Scientist: The target is bacterial acyl carrier protein: MEEKEIFEKLIAILKNYTKDPSLLEKATMNTHIIEDLKVNSARLVDVVIKCEDEFGITIEDDEADKIRTIGDAVELVKKKLG

The starting antibody Fv, numbered sequentially along each chain, is: VH: EVQLVQSGAEVKKPGESLKISCKGSGYIFFFIQIAWVRQMPGKGLEWMGMIIPSLSFIRYSPSFQGQVTISADKSITTAYLQWSSLKASDTAMYYCARIEYTEVGVAIYWGQGTLVTVSS VL: DIVMTQTPLSSPVTLGQPASISCRSSQSLGDGDGETMLSWLQQRPGQPPRLLIYKLSNRASGVPDRFSGSGAGTDFTLKISRVEAEDVGVYYCMQYATNPETFGGGTKVEIK

A model of the two together, with the target as the first chain:
């Protein structure tokens, strides 16, 4: 799966977990998920579960704790799809 | 069993600084959140702010932004609430809460509270 | 900030009878996936608060099934089907859909 496709799928997931989906229009690999996209921190586990389901992967807790940016998430998904 | 132990009651004068603590036990997993909640005498609950220690992420209620500092030392799982200059209106009970969002549900563990009294 | 308005302020209830607590928000608490980010807390006299209900209607671990949460849009209800002596305390709704999190003013449940 191409990096661009992974990025676009992640954007589609994230839009349901922010009160301001317009923030996703200018998102890049360097965009911070909580600070820049205003993703509700109470929903972070649900985002992880949605990613696991979308890509058919398993994300460990210690891997999720390292994700700050969309780029971090893209790289983890690439690694897991392998 | 997860327990949160807060530092003891404080009696202070206006203008003094104060740092109270909330020490947790148990394991660390992702997205643990530590919130601080104020309860003024005879009043309801007020959310002050929170920290996600694993992400070094802090958020304040606008009413408390610039009034207090929230911090944590994630190596010992202790969170802190700090004032640089106390006012009489800071007299209240202060609770910390550890919030665990999991696949199977939400759990909240509360500290016993720290009573802060600010008077001349 | 989202304003949470609770009614009644006080709910004296005969032991074994139902109680119903209302909470109204100034804005919808729904998220993009249809989840409602509303919780209910109980504070017994002299104790820290305790989580009863999260995401509108889910009971937290160890919470008896006599507690139920419901609602939609901006109107929410906590019901206690049969009030027991241990249910005396103050109940708060809390929204966590929009930062900052905010509480309702509280409803005191007491045995008459």
């Amino acid at each position: 799966m191409e990096e661009k496709e992974i990025f676009e799928k992640l954007i589609a997931i994230l839009k349901n977990y922010t009160k301001d989906p317009s923030l996703l229009e200018k998102a890049t690999m360097n965009t911070h998920i909580i600070e820049d996209l205003k993703v509700n921190s109470a929903r972070l586990v649900d985002v992880v579960i949605k990613c696991e389901d979308e890509f058919g992967i398993t994300i460990e807790d210690d891997e999720a704790d390292k994700i700050r940016t969309i780029g971090d998430a893209v790289e983890l998904v690439k690694k897991k799809l392998g | 069993e997860v327990q949160l132990v807060q530092s003891g009651a404080e009696v202070k004068k206006p203008g003094e600084s104060l740092k109270i603590s909330c020490k947790g036990s148990g394991y660390i997993f992702f997205f643990i959140q530590i919130a601080w909640v104020r309860q003024m005498p005879g009043k309801g609950l007020e959310w002050m702010g929170m920290i996600i220690p694993s992400l070094s992420f802090i958020r304040y209620s606008p009413s408390f932004q610039g009034q207090v500092t929230i911090s944590a030392d994630k190596s010992i799982t202790t969170a802190y609430l700090q004032w640089s200059s106390l006012k009489a209106s800071d007299t209240a009970m202060y609770y910390c809460a550890r919030i665990e969002y999991t696949e199977v549900g939400v759990a909240i563990y509360w500290g016993q509270g720290t009573l802060v009294t600010v008077s001349s | 900030d989202i304003v949470m308005t609770q009614t009644p302020l006080s709910s004296p209830v005969t032991l074994g009878q139902p109680a119903s607590i209302s909470c109204r928000s100034s804005q919808s608490l729904g998220d993009g996936d249809g989840e409602t980010m509303l919780s209910w807390l109980q504070q017994r006299p002299g104790q820290p608060p305790r989580l009863l209900i999260y995401k509108l209607s889910n009971r937290a671990s160890g919470v008896p099934d006599r507690f139920s949460g419901s609602g939609a849009g901006t109107d929410f209800t906590l019901k206690i089907s049969r009030v027991e002596a241990e249910d005396v305390g103050v109940y708060y709704c809390m929204q966590y859909a929009t930062n900052p999190e905010t509480f309702g003013g509280g409803t005191k449940v007491e045995i008459k």

Colleague: All structures and binding outcomes here are predictions, with no experiments behind them.

Scientist: The first mutant combines light Gly30Thr and light Glu101Arg. The glycine's backbone hydrogen-bonds to target Lys19, while the glutamate has no steady contact. Would this be a step backward?

Colleague: No, a predicted step forward, and it becomes the running best. Light Thr30 keeps the backbone bond, and light Arg101, in CDR-L3, hydrogen-bonds to target Asn40 and Ser41. Light Ser28 and Ala97 add backbone bonds to target Lys19 and Asn40, respectively. This richer polar network probably helps, though neither mutation can be credited alone.

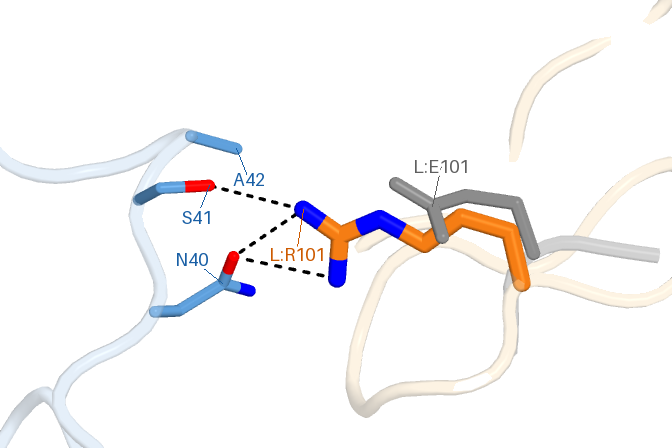
Light Glu101Arg near target Asn40, Ser41 and Ala42, with the old side chain gray, the new orange and target residues blue. The close-ups each come from a single predicted structure, whose polar contacts are dashed; the text counts only contacts that most of the models share.

Scientist: Heavy Phe30, in CDR-H1, rests against target Val45, Asp61 and Ala64, and light Leu29 grazes target Lys19. Tell me whether heavy Phe30Val with light Leu29Tyr gains or loses affinity.

Colleague: Neither; predicted affinity is about the same, so the running best stays. The valine trades target Val45 for Asp65, and the tyrosine's backbone bonds to Lys19. Neighboring heavy Phe31 picks up target Val48, perhaps compensating for the missing ring.

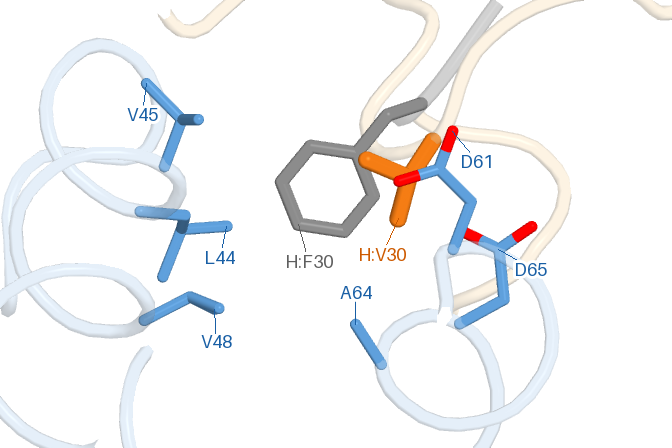
Heavy Phe30Val beside target Val45, Asp61, Ala64 and Asp65.

Scientist: Light Asp33, in CDR-L1, forms a salt bridge with target Arg43. Is light Asp33Ser worth synthesizing for tighter binding?

Colleague: Probably not; modelled binding looks unchanged. The serine hydrogen-bonds to target Arg43, touches Tyr17 and makes a backbone bond with Asn16, which may offset the lost charge.

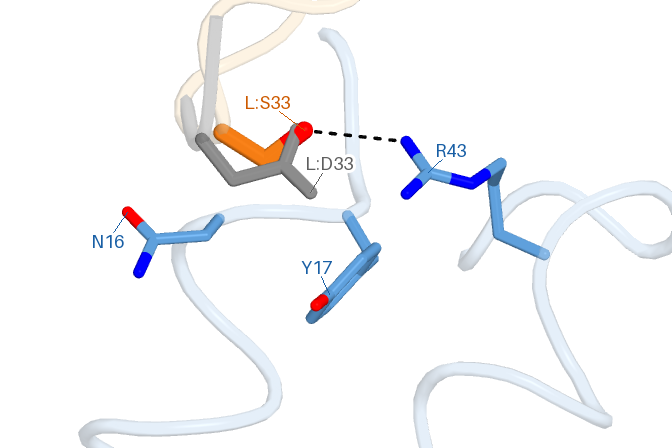
Light Asp33Ser with target Asn16, Tyr17 and Arg43.

Scientist: Light Asp31 also pairs with target Arg43. If light Asp31Glu were made, would binding suffer?

Colleague: No, it is expected to hold steady. Glutamate keeps the salt bridge and hydrogen-bonds to target Asn40, while light Thr30 loses its bond to target Lys19. Either acid seems to fit.

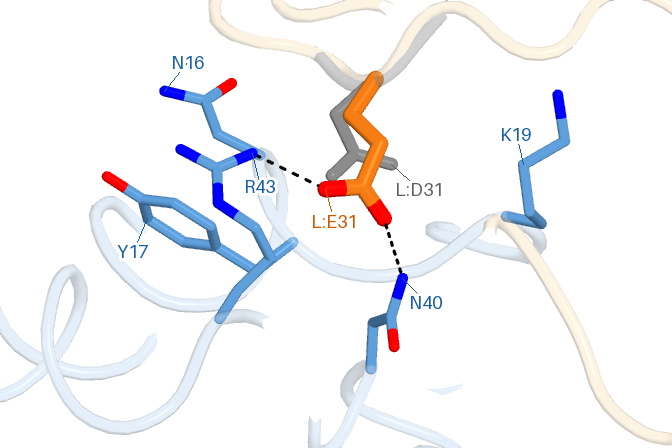
Light Asp31Glu near target Lys19, Asn40 and Arg43.

Scientist: Explain what replacing both of those Arg43 partners, through light Asp31Tyr and light Asp33Tyr, does to binding.

Colleague: It severely impairs predicted binding. The tyrosines lie against the target's Asn16 to Lys19 stretch and hydrogen-bond to Asn40 and Asn16, but both salt bridges disappear, as does light Gly32's backbone bond to target Asn16. Aromatic contact apparently cannot replace the charge pairing.

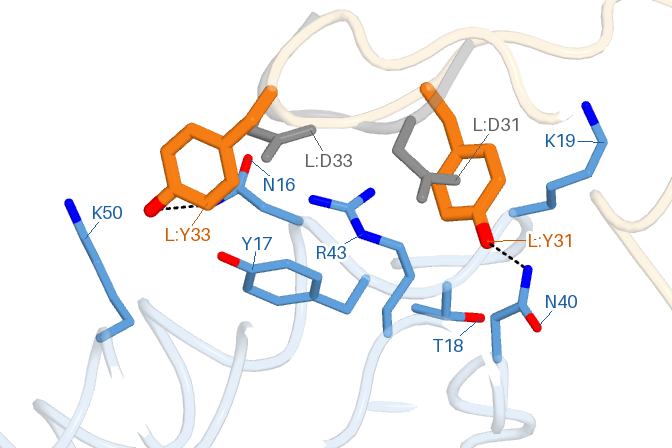
Light Asp31Tyr and Asp33Tyr among target Asn16 to Lys19, Asn40, Arg43 and Lys50.

Scientist: Light Thr98, in CDR-L3, only brushes target Lys19. Following light Thr98Glu, how does the binder compare with the running best?

Colleague: It is predicted to bind comparably. The glutamate also stays at the fringe of that lysine and forms no salt bridge, so the complementary charge probably goes unused.

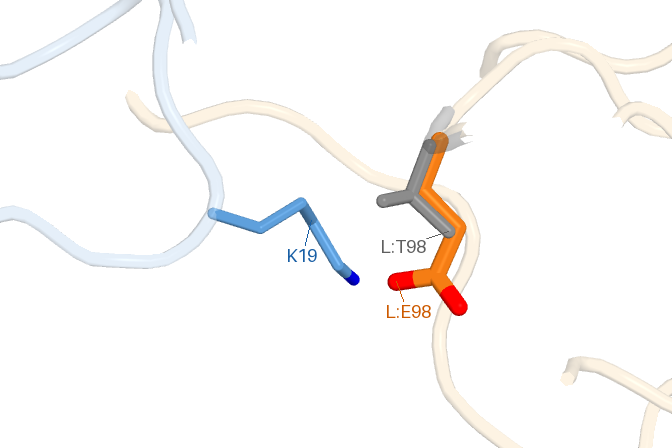
Light Thr98Glu and target Lys19.

Scientist: Heavy Phe57, in CDR-H2, leans on target Ile34. Light Tyr96 covers target Ala42 and bonds through its backbone to Asn40. Would heavy Phe57Arg with light Tyr96Pro be a step backward?

Colleague: Yes, predicted binding worsens greatly. The mutant cannot be placed reliably on the target, so its contacts are unknown. Arginine may suit the hydrophobic contact poorly, and proline may distort CDR-L3, but their effects cannot be separated.

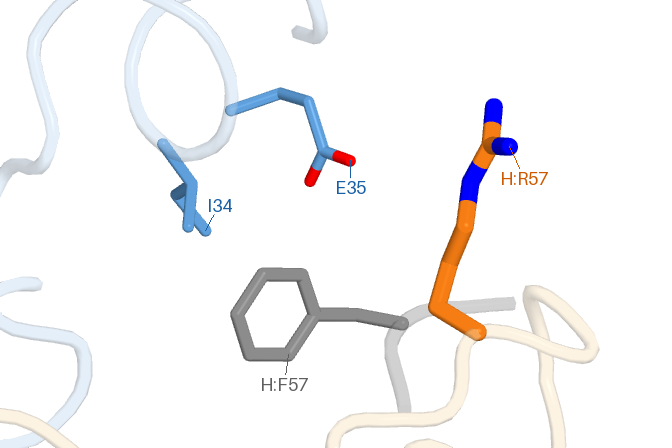
Heavy Phe57Arg, laid onto the earlier design's pose, beside target Ile34 and Glu35.

Scientist: Light Thr30 and Gly32 make backbone bonds to target Lys19 and Asn16, respectively. Does light Thr30Trp with light Gly32Ser gain or lose affinity?

Colleague: It loses a great deal of predicted affinity. The tryptophan hardly reaches target Lys19, and light Ser28 loses its bond there too, although the new serine bonds to the backbone of target Asn16 and Tyr17. Added bulk or the loss of glycine's flexibility may unsettle CDR-L1.

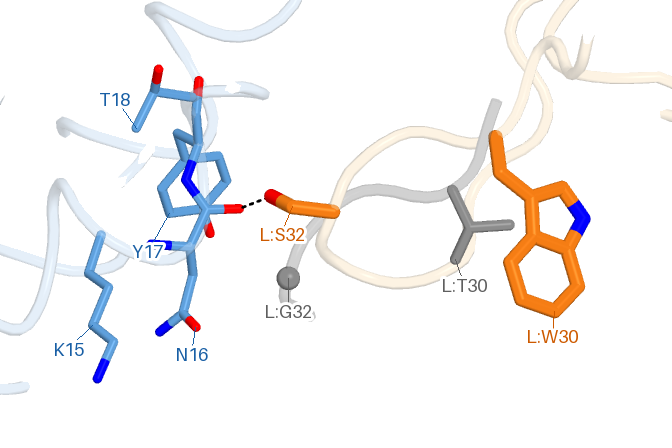
Light Gly32Ser and Thr30Trp along target Lys15, Asn16, Tyr17 and Thr18.

Scientist: Heavy Phe31 contacts target Leu44, Ala64 and Asp65, whereas heavy Val104 has no stable contact. Is heavy Phe31Gly with heavy Val104Tyr worth synthesizing?

Colleague: Yes, likely worth it: computed binding improves, making this the running best. The glycine just skims target Val45, and the tyrosine finds no steady partner. However, heavy Phe30 now reaches target Leu44, and heavy Ser54 and Leu55 engage target Asp65. Removing one ring may let its neighbors settle in, though the tyrosine could contribute indirectly.

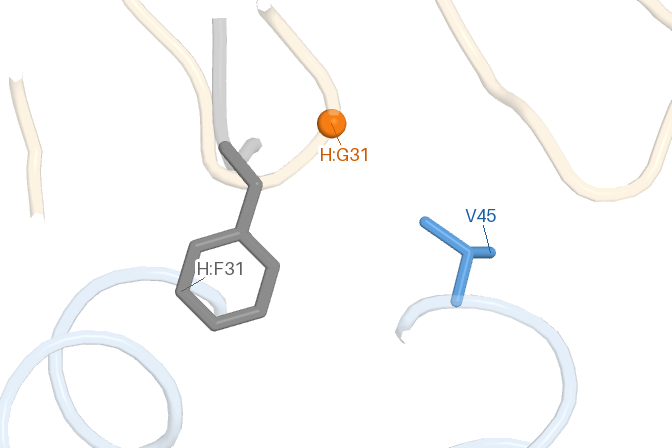
Heavy Phe31Gly near target Val45, with the old binder laid onto the new pose.

Scientist: Heavy Phe30 now spans target Leu44, Val45, Val48, Asp61, Ala64 and Asp65. If heavy Phe30Ala were made, would binding suffer?

Colleague: Yes, it is predicted to suffer badly. Alanine retains only target Ala64 and Asp65, and heavy Gln33 loses its bond to the backbone of target Ser41. A methyl group is probably too small for this hydrophobic patch. The valine tolerated earlier is larger and has heavy Phe31 beside it.

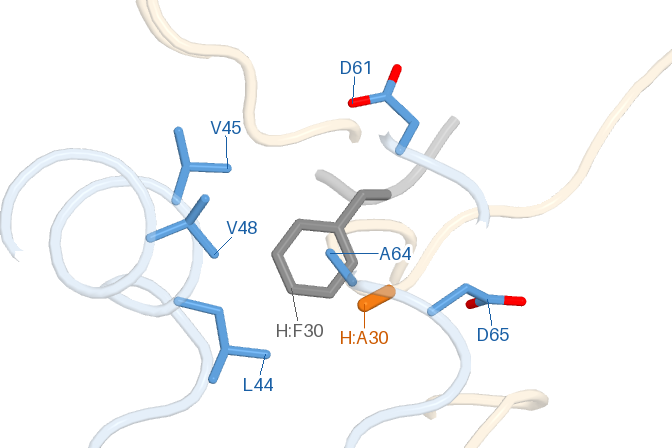
Heavy Phe30Ala with target Leu44, Val45, Val48, Asp61, Ala64 and Asp65.

Scientist: Heavy Glu103, in CDR-H3, lies against target Ile49. Explain what heavy Glu103Arg does to binding.

Colleague: It enhances predicted binding and joins the running best. Arginine keeps that contact, forms a salt bridge with target Glu52 and hydrogen-bonds to the backbone of target Ile59. The starting design puts its glutamate near Glu52, so reversing the charge plausibly turns repulsion into attraction.

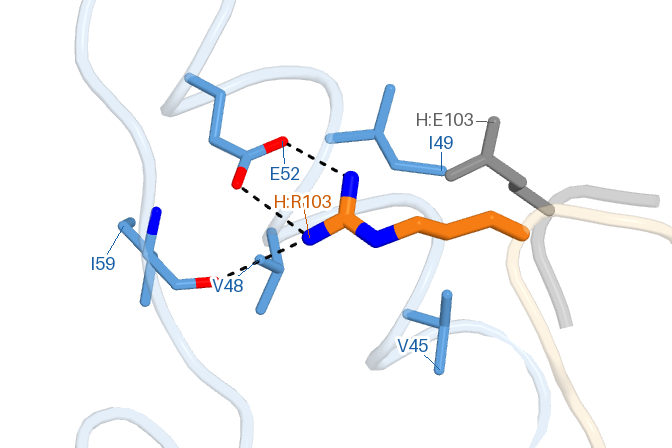
Heavy Glu103Arg near target Ile49, Glu52 and Ile59.

Scientist: Heavy Phe29 touches target Val45 and Asp61, while heavy Phe30 covers target Leu44, Val45, Val48, Ala64 and Asp65. Following heavy Phe29Ser and heavy Phe30Ile, how does binding compare with the running best?

Colleague: It is comparable in the predictions. The serine keeps target Asp61, and the isoleucine keeps Leu44, Ala64 and Asp65. Their contacts with the target valines go, suggesting that a sizable aliphatic side chain can suffice at heavy position 30.

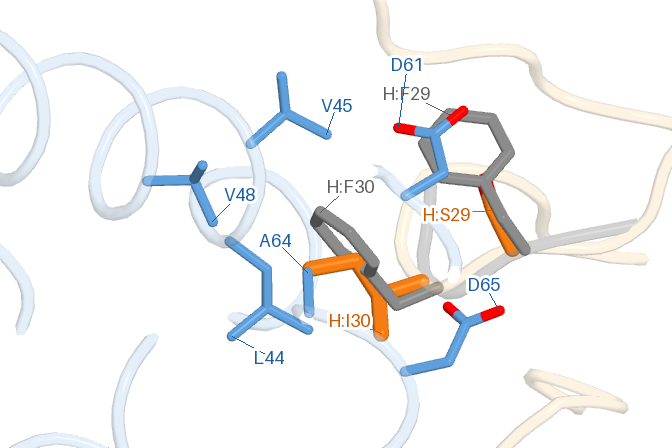
Heavy Phe30Ile and Phe29Ser beside target Leu44, Val45, Val48, Asp61, Ala64 and Asp65.

Scientist: Light Thr30 holds target Lys19 through its backbone. Would light Thr30Gln be a step backward?

Colleague: No, the prediction is more like standing still. Glutamine makes the same backbone bond, which probably explains why this side-chain swap matters little.

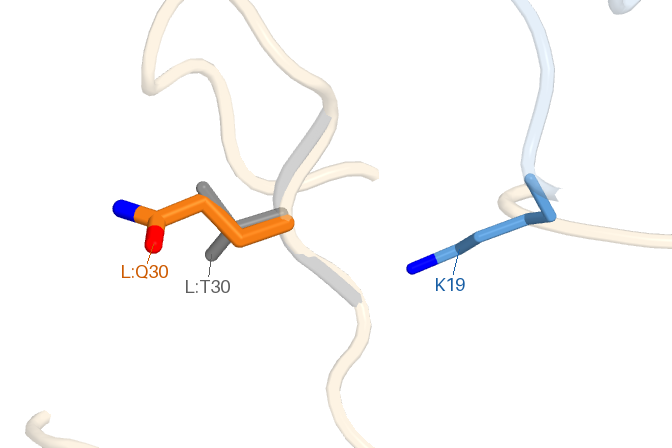
Light Thr30Gln beside target Lys19.

Scientist: Heavy Phe57 sits on target Ile34 and Glu35, and heavy Arg59 scarcely meets that glutamate. Tell me whether heavy Phe57Tyr with heavy Arg59His gains or loses affinity.

Colleague: Neither; computed affinity is essentially unchanged. Tyrosine preserves both ring contacts, while histidine has no lasting partner. The arginine's marginal contact seems dispensable.

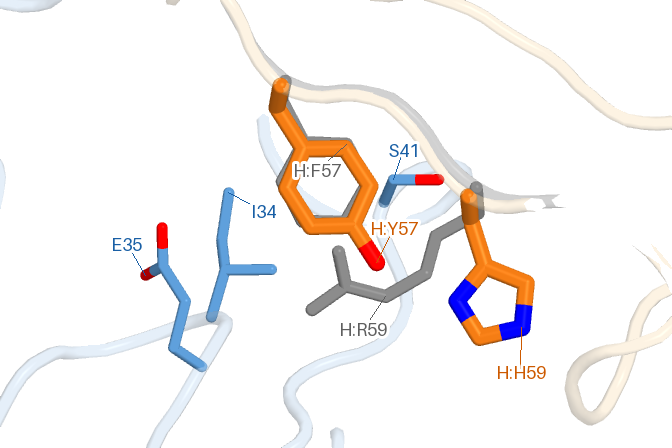
Heavy Phe57Tyr and Arg59His with target Ile34, Glu35 and Ser41.

Scientist: Heavy Ser54 hydrogen-bonds to target Asp65, and light Glu35 rests against target Arg43. Is heavy Ser54Asn with light Glu35Asp worth synthesizing?

Colleague: Probably not; predicted binding stays level. Asparagine keeps the hydrogen bond and adds a backbone bond to target Arg68. Aspartate gains a salt bridge to target Arg43 but sits near target Asp46, where repulsion may cancel the benefit.

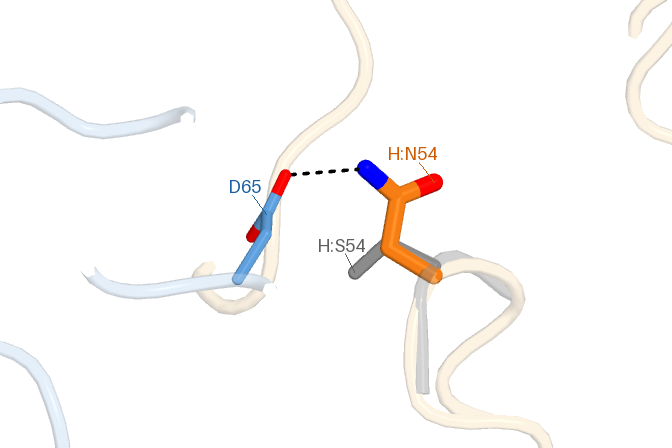
Heavy Ser54Asn beside target Asp65.

Scientist: Which design ranks best overall?

Colleague: The one carrying light Gly30Thr and Glu101Arg with heavy Phe31Gly, Val104Tyr and Glu103Arg. It is predicted to bind far better than the start, with a confidently modelled interface: VH: EVQLVQSGAEVKKPGESLKISCKGSGYIFFGIQIAWVRQMPGKGLEWMGMIIPSLSFIRYSPSFQGQVTISADKSITTAYLQWSSLKASDTAMYYCARIEYTRYGVAIYWGQGTLVTVSS VL: DIVMTQTPLSSPVTLGQPASISCRSSQSLTDGDGETMLSWLQQRPGQPPRLLIYKLSNRASGVPDRFSGSGAGTDFTLKISRVEAEDVGVYYCMQYATNPRTFGGGTKVEIK

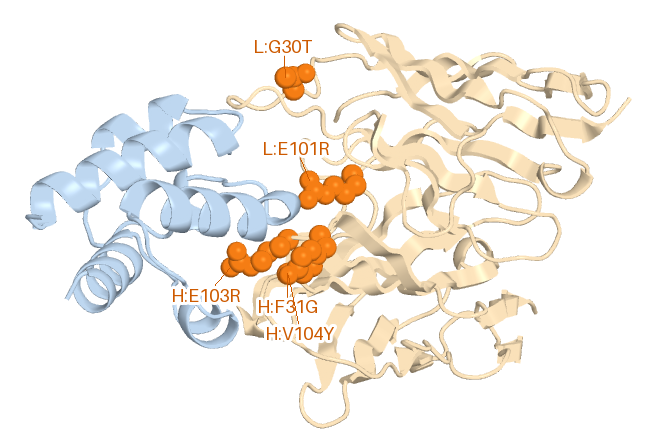
The final complex, with the target pale blue, the binder pale orange and side chains that differ from the start as orange spheres.

Scientist: What does this target want from a binder?

Colleague: On the heavy chain, the predictions favor a substantial hydrophobic residue at position 30 for the patch around target Leu44, and arginine at 103 facing target Glu52. Either phenylalanine or tyrosine at heavy 57 suits target Ile34. Heavy Gly31 and Tyr104 are supported only as a pair.

On the light chain, they favor acids at 31 and 33 around target Arg43, though serine can serve at 33. They also favor backbone bonds to target Asn16, Lys19 and Asn40, and, together with light Thr30, light Arg101 reaching target Asn40.

They disfavor alanine at heavy 30 and tyrosines replacing both light aspartates. Two other combinations to avoid are light Trp30 with Ser32, and heavy Arg57 with light Pro96. Extra contacts alone often leave predicted binding unchanged, so check which charges surround a new side chain and which bonds it displaces.